The target is an HNH nuclease domain-containing protein from Eubacteriales.

Target sequence: MEAEFNYDLEGSTSTILETERIVKIRKPNKKIGDNLKLLYGYRCQICGQLIGEEFGSHIVEAHHIDYFVSSLNNDASNQLIVCPNHHSIIHDTNPVFDRRRLLYIYKNGLEQKLILNQHLYKARR

Starting nanobody (VHH), numbered sequentially along the chain: QVQLVETGGGLVQAGGSLRLSCAASGNTSGIVRLGWYRQAPGKQRELVAAIYLLGTIYYADSVQGRFTISRDNAKNAVYLQMNSLTPEDTAVYFCNAQKIDLEDLLDEEEYWGQGTQVTVSS

Predicted structure:
Amino acid sequence: MEAEFNYDLEGSTSTILETERIVKIRKPNKKIGDNLKLLYGYRCQICGQLIGEEFGSHIVEAHHIDYFVSSLNNDASNQLIVCPNHHSIIHDTNPVFDRRRLLYIYKNGLEQKLILNQHLYKARR
Amino acid sequence: QVQLVETGGGLVQAGGSLRLSCAASGNTSGIVRLGWYRQAPGKQRELVAAIYLLGTIYYADSVQGRFTISRDNAKNAVYLQMNSLTPEDTAVYFCNAQKIDLEDLLDEEEYWGQGTQVTVSS
Repeated sequence: MEAEFNYDLEGSTSTILETERIVKIRKPNKKIGDNLKLLYGYRCQICGQLIGEEFGSHIVEAHHIDYFVSSLNNDASNQLIVCPNHHSIIHDTNPVFDRRRLLYIYKNGLEQKLILNQHLYKARR
Repeated sequence: QVQLVETGGGLVQAGGSLRLSCAASGNTSGIVRLGWYRQAPGKQRELVAAIYLLGTIYYADSVQGRFTISRDNAKNAVYLQMNSLTPEDTAVYFCNAQKIDLEDLLDEEEYWGQGTQVTVSS
């Protein structure tokens, strides 16, 4: 069962002296997938849906686009934020991700564009 | 850096309403979430409501249906409309911003306002 992600205030911090009006906390070494979830507001990049909102929950997963590079999880260009439904569809149907057009191509010829994209850039070839 | 300044706190009778405002200034590029936390005496600070860059909104269960978060992107401001207040809502309310480095997505920074007191009398 996928647990809901929320950013935690705990971690490495730097604090401004108590007499200052600004309090800053920095969290170095956060996983790129966690920051991508924040960037997309926990919405699926494929369908734009926010799953679990009625229950006070946000359910998305960081999906690695290319399987053979999954050990390089700190590469944002190889990750998408997807809902569990689309994550399962991708795993079940094994579509090809076209880096030139930023879309999935399924074996039946269906092409599926991303509804949301703030971090992927089109390849030149 | 980002500076956050809250206004709108005060004393109100149970059943009443207050509207909190928070203005963000400085280098606001990369802010992905703006929100409100609260902390009652002797309690841990808790997230009350948040609004994300792409429009997602979160409410804590205890305020769902009574509080409304909104923002004005032109003014870099976020608002919390608090209706049907109860003494259990009494707390210091803090504005919060989460900012990520859009170039590499590895670093997150979190900014806090000074807080504004909300007191709900019975």

Nothing here is measured: every structure and every effect on binding is a computed prediction.

## Design 1: Y58H

What does Y58H do to binding? Nothing notable; predicted binding holds steady.

In the starting design, Y58 in the binder's CDR2 has no stable contact with the target. Histidine rests against target E53 and forms a hydrogen bond with it. That contact brings no clear advantage, perhaps because both polar groups can bond just as well with water. The starting design remains the incumbent, the best design so far.

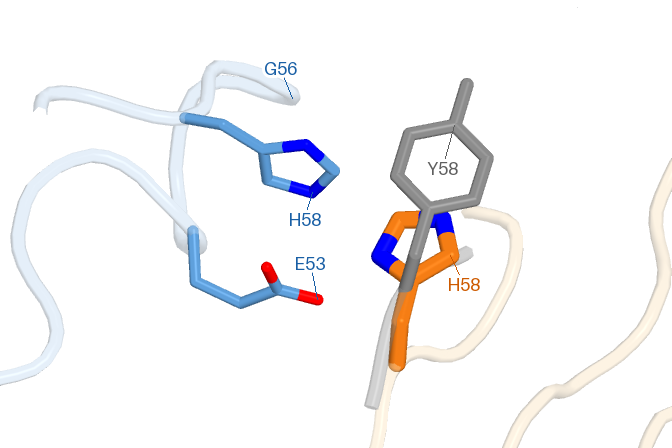
Binder substitution Y58H, with the old side chain in gray, the new one in orange, and the target's E53, G56 and H58 in blue. Only one of the repeated predictions is pictured each time, with dashes for its possible hydrogen bonds; the text follows the consensus of the predictions, so the two can differ.

## Design 2: E109D

In which direction, if any, does E109D move binding to the target? Neither; the prediction is about the same as for the incumbent.

E109, in the binder's CDR3, lies against target K24. Aspartate keeps the negative charge but is one carbon shorter. It makes no lasting target contact, and the binder shifts its position. Since this costs little, the contact with K24 is probably dispensable. The incumbent keeps E109.

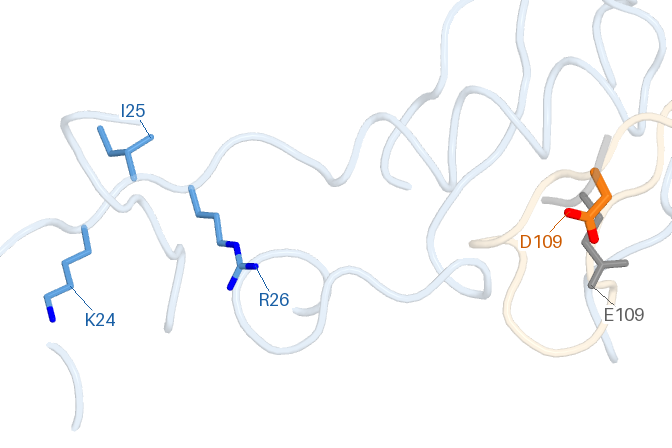
Binder substitution E109D, shown with target K24, I25 and R26.

## Design 3: Y52R

Might the Y52R variant be expected to bind the target more poorly? Yes, far poorer binding is expected.

The binder's Y52, in CDR2, sits against target G41 and Y42. With arginine there, the binder cannot be placed reliably on the target, so its new contacts are unknown. Glycine leaves its backbone accessible to a flat ring, and a flexible, charged side chain may be a poor replacement on such a surface. The substitution is dropped.

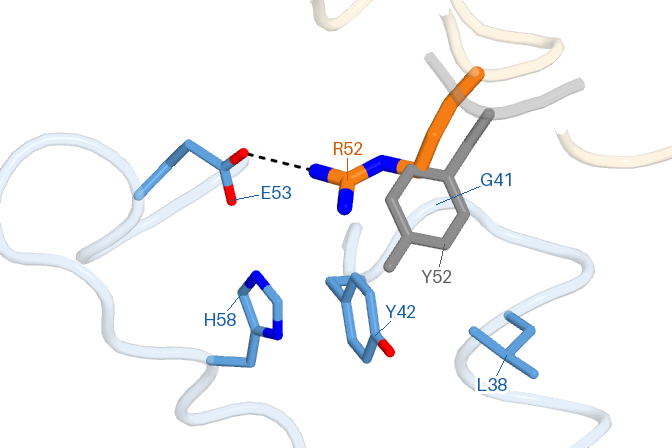
Binder substitution Y52R, shown with target L38, G41, Y42, E53 and H58.

## Design 4: T56N

Does T56N weaken or strengthen the binder's association with the target? It is predicted to strengthen it.

T56, in the binder's CDR2, hydrogen-bonds to target R43 and to the backbone of G41, and it touches G41 and L50. Asparagine preserves the bond to the G41 backbone, gives up the packing against G41 and L50, and leans on R43 instead of bonding to it. The binder also shifts, bringing its L54 against target L116.

The longer reach of the amide may let the loop settle more comfortably while holding the same backbone, though the contacts do not separate that effect from the overall shift. The T56N variant becomes the incumbent.

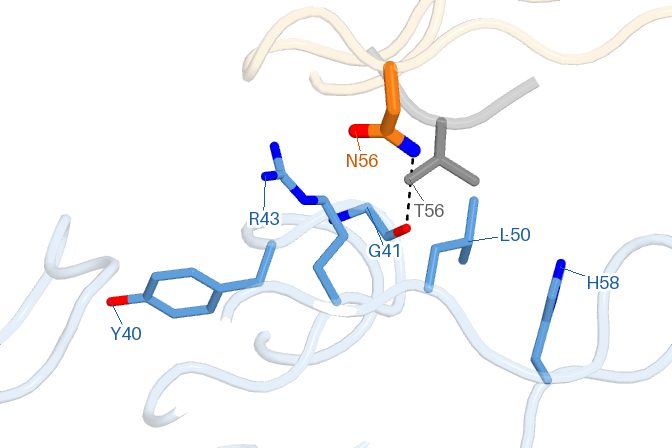
Binder substitution T56N, shown with target Y40, G41, R43, L50 and H58.

## Design 5: L54E

Is L54E affinity-enhancing, affinity-reducing or neutral? It is predicted to be affinity-reducing.

In the incumbent, L54 of CDR2 nestles against target Y40, L116 and Q118. Glutamate still meets Y40 and forms a hydrogen bond to Q118, but no longer touches L116. A plausible reason for the decline is that a carboxylate must shed water to sit beside the aromatic Y40, a cost the new bond may not repay. The incumbent is unchanged.

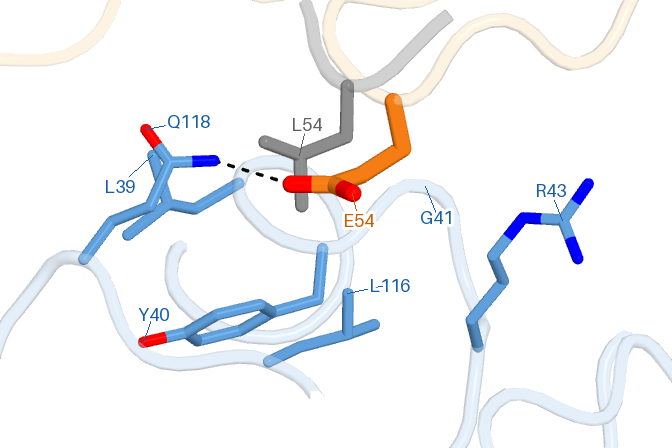
Binder substitution L54E, shown with target residues including Y40, L116 and Q118.

## Design 6: L105V

What effect does L105V have on binding? It weakens predicted binding.

The side chain of L105, in the binder's CDR3, contacts the hydrophobic I32 and L36 on a target helix, while its backbone hydrogen-bonds to target N35. The valine variant yields no trustworthy arrangement of the complex. Valine is also hydrophobic, but it is shorter and branches nearer the backbone, so it may be unable to reach this patch. L105 stays.

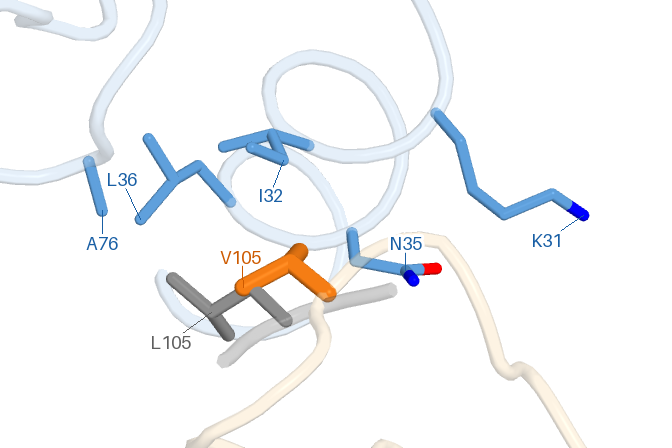
The L105V variant overlaid on the earlier design's pose, with target K31, I32, N35, L36 and A76.

## Design 7: L54I

Should poorer binding be expected from L54I? No; binding is predicted to be similar.

Isoleucine at this CDR2 position touches target Y40, L116 and Q118, just as leucine does. The two side chains have the same size and nonpolar character and differ in where they branch, which this site appears to tolerate. With no clear gain, the substitution is not carried forward.

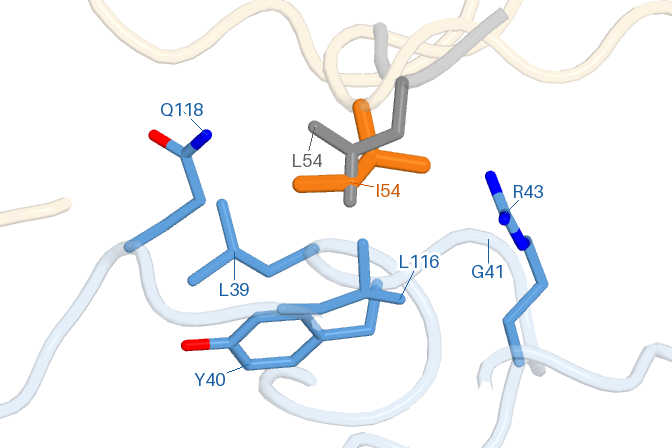
Binder substitution L54I, shown with target residues including Y40, L116 and Q118.

## Design 8: Y52E

Does Y52E loosen or tighten the association with the target? It loosens it greatly, according to the prediction.

The substitution removes the CDR2 ring that lies against target G41 and Y42, and no dependable placement of the binder emerges. Both a positive and a negative residue have now fared badly here, which suggests that losing tyrosine's fit matters more than the sign of the charge. The incumbent retains Y52.

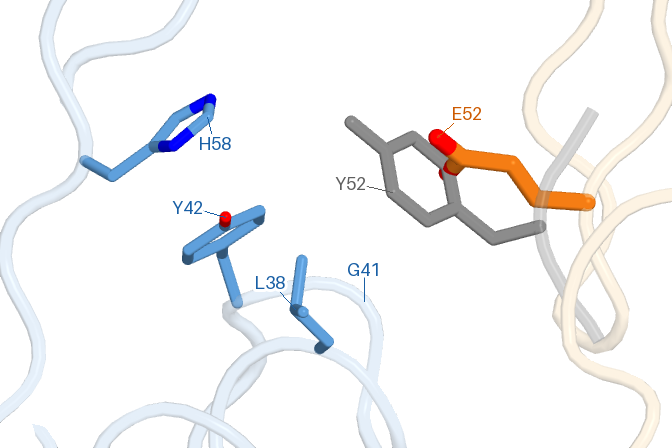
Binder substitution Y52E, shown with target L38, G41, Y42 and H58.

## Design 9: Y52W

How should Y52W be classed: affinity-enhancing, affinity-reducing or neutral? Affinity-reducing, by a large predicted margin.

Tryptophan is aromatic, yet the way this variant sits on the target is uncertain, so nothing shows that it reproduces tyrosine's contacts with target G41 and Y42. Its larger double ring may not fit, and it lacks the tyrosine hydroxyl. Aromatic character alone seems insufficient, and the binder again keeps Y52.

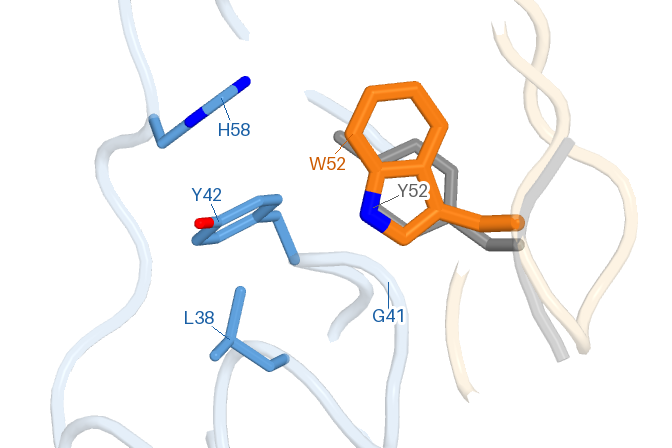
Binder substitution Y52W, shown with target L38, G41, Y42 and H58.

## Design 10: L105Q

What does L105Q do to binding? Modelled binding becomes weaker.

Glutamine has the length that valine lacks, but it puts a polar amide where the CDR3 leucine meets target I32 and L36. The resulting complex is too uncertain for its contacts to be read. Taken together, the two variants suggest that this position needs both reach and a nonpolar tip. The incumbent stands.

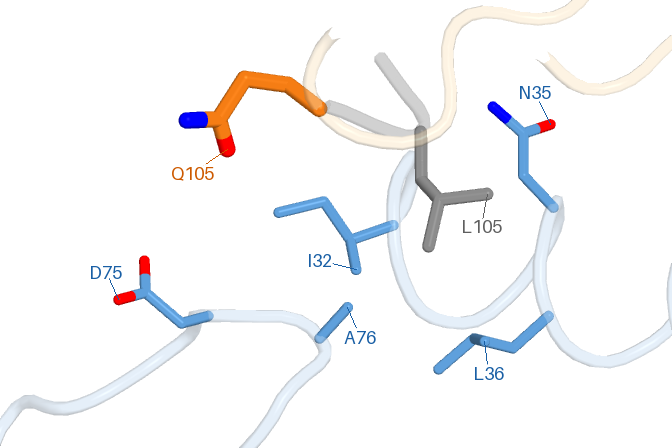
Binder substitution L105Q, shown with target I32, N35, L36, D75 and A76.

## Design 11: L54V

Which way, if at all, does binding move with L54V? Upward: predicted binding improves.

Valine keeps leucine's contact with target Y40 and gives up those with L116 and Q118. Its backbone now forms a hydrogen bond to target R43, and elsewhere the binder's Q98, in CDR3, comes to rest on target L38.

A smaller nonpolar side chain may allow CDR2 to draw closer to the target. The result also implies that losing the L116 contact is not enough to explain how glutamate fares here. The new incumbent carries T56N and L54V.

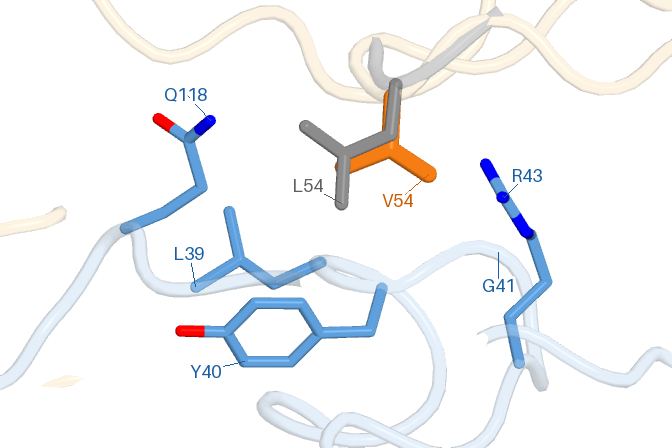
Binder substitution L54V, with the old binder overlaid on the new pose beside target L39, Y40, G41, R43 and Q118.

## Design 12: N56V

Might N56V bind more poorly than the incumbent? Yes, much poorer binding is expected.

The binder's N56 hydrogen-bonds to the backbone of target G41 and lies alongside R43. With valine, no convincing bound arrangement is found. Threonine and asparagine both have polar side chains and both bond to G41, whereas valine, though shaped much like threonine, has no such group. The loss of that bond is therefore a likely cause. N56 is retained.

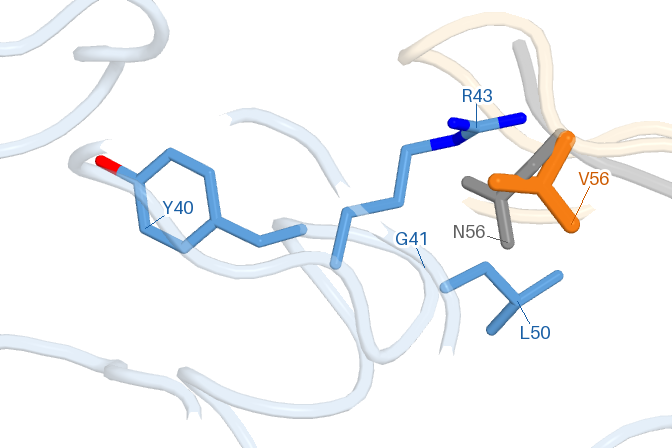
Binder substitution N56V, shown with target Y40, G41, R43 and L50.

## Design 13: I57T

Does I57T weaken or strengthen the association? It is predicted to do neither.

Although it neighbours N56 in the binder's CDR2, I57 has no persistent contact with the target, and threonine only grazes target E53. A side chain so little involved can presumably change polarity without much consequence for the interface. The incumbent keeps I57.

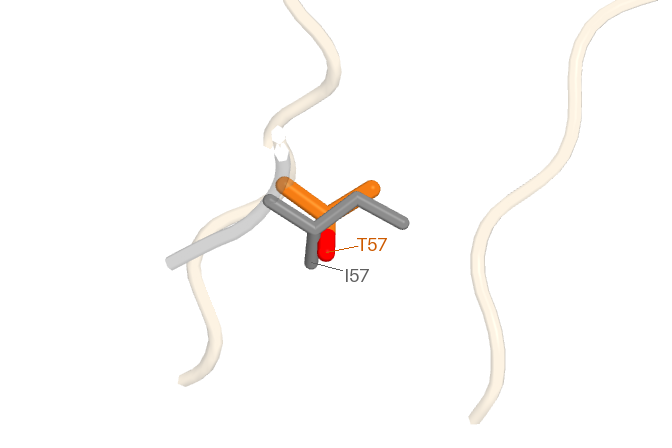
Binder substitution I57T, with no target residue near enough to be drawn.

## Design 14: E108R

Is E108R affinity-enhancing, affinity-reducing or neutral toward the target? It is computed to be affinity-enhancing.

E108, in the binder's CDR3, only brushes target N35. Arginine hydrogen-bonds to N35 and to the backbone of target D34, and lies against target L38. The binder's I100 also gains a contact with L38.

Arginine seems well suited to this helix, since its tip can donate hydrogen bonds to a backbone carbonyl, as a carboxylate cannot, and its long stem offers nonpolar surface. E108R joins T56N and L54V in the incumbent.

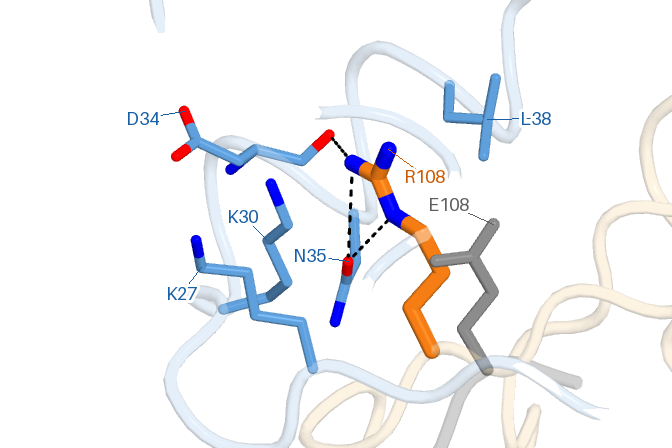
Binder substitution E108R, shown with target K27, K30, D34, N35 and L38.

## Design 15: D104T

In which direction, if any, does D104T change binding? No directional change is predicted.

D104, in the binder's CDR3, makes only glancing contact with target I32, and threonine does the same. Removing a negative charge from this loop thus does not appear to help in itself, at least where no new contact follows. The substitution is not adopted.

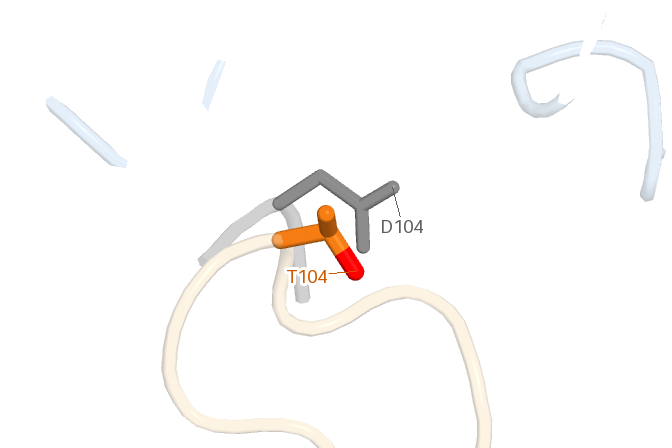
Binder substitution D104T, with no target residue close enough to appear.

## The resulting binder

The best design overall combines L54V, T56N and E108R. It is predicted to bind far better than the starting nanobody, although confidence in its modelled interface is only moderate.

Final sequence: QVQLVETGGGLVQAGGSLRLSCAASGNTSGIVRLGWYRQAPGKQRELVAAIYLVGNIYYADSVQGRFTISRDNAKNAVYLQMNSLTPEDTAVYFCNAQKIDLEDLLDREEYWGQGTQVTVSS

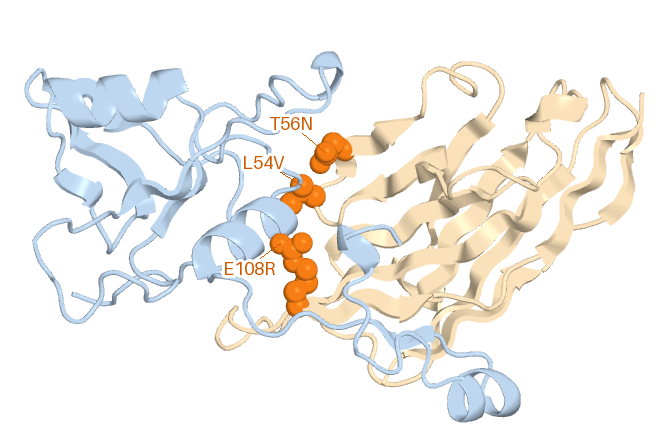
The whole final complex, with the target in pale blue, the binder in pale orange, and the side chains changed by L54V, T56N and E108R as orange spheres.

## What this target wants

The predictions favor a binder that holds the target's helix around I32 to Y40 and the loop that follows it. In CDR2, they favor tyrosine at 52 against target L38, G41 and Y42; a small nonpolar valine at 54 beside Y40; and a hydrogen-bonding side chain at 56 for the G41 backbone, with asparagine the best of those tried.

In CDR3, they favor leucine at 105, which finishes against target L36 and A76, and arginine at 108 to engage D34, N35 and L38. The binder's V32 in CDR1 and its Q98, I100 and L106 also line the helix, but their preferences are untested.

The substitutions tried at binder positions 57, 58, 104 and 109 make little predicted difference. The choices to avoid, by these predictions, are a charged residue or tryptophan at 52, glutamate at 54, nonpolar valine at 56, and the shorter valine or polar glutamine at 105.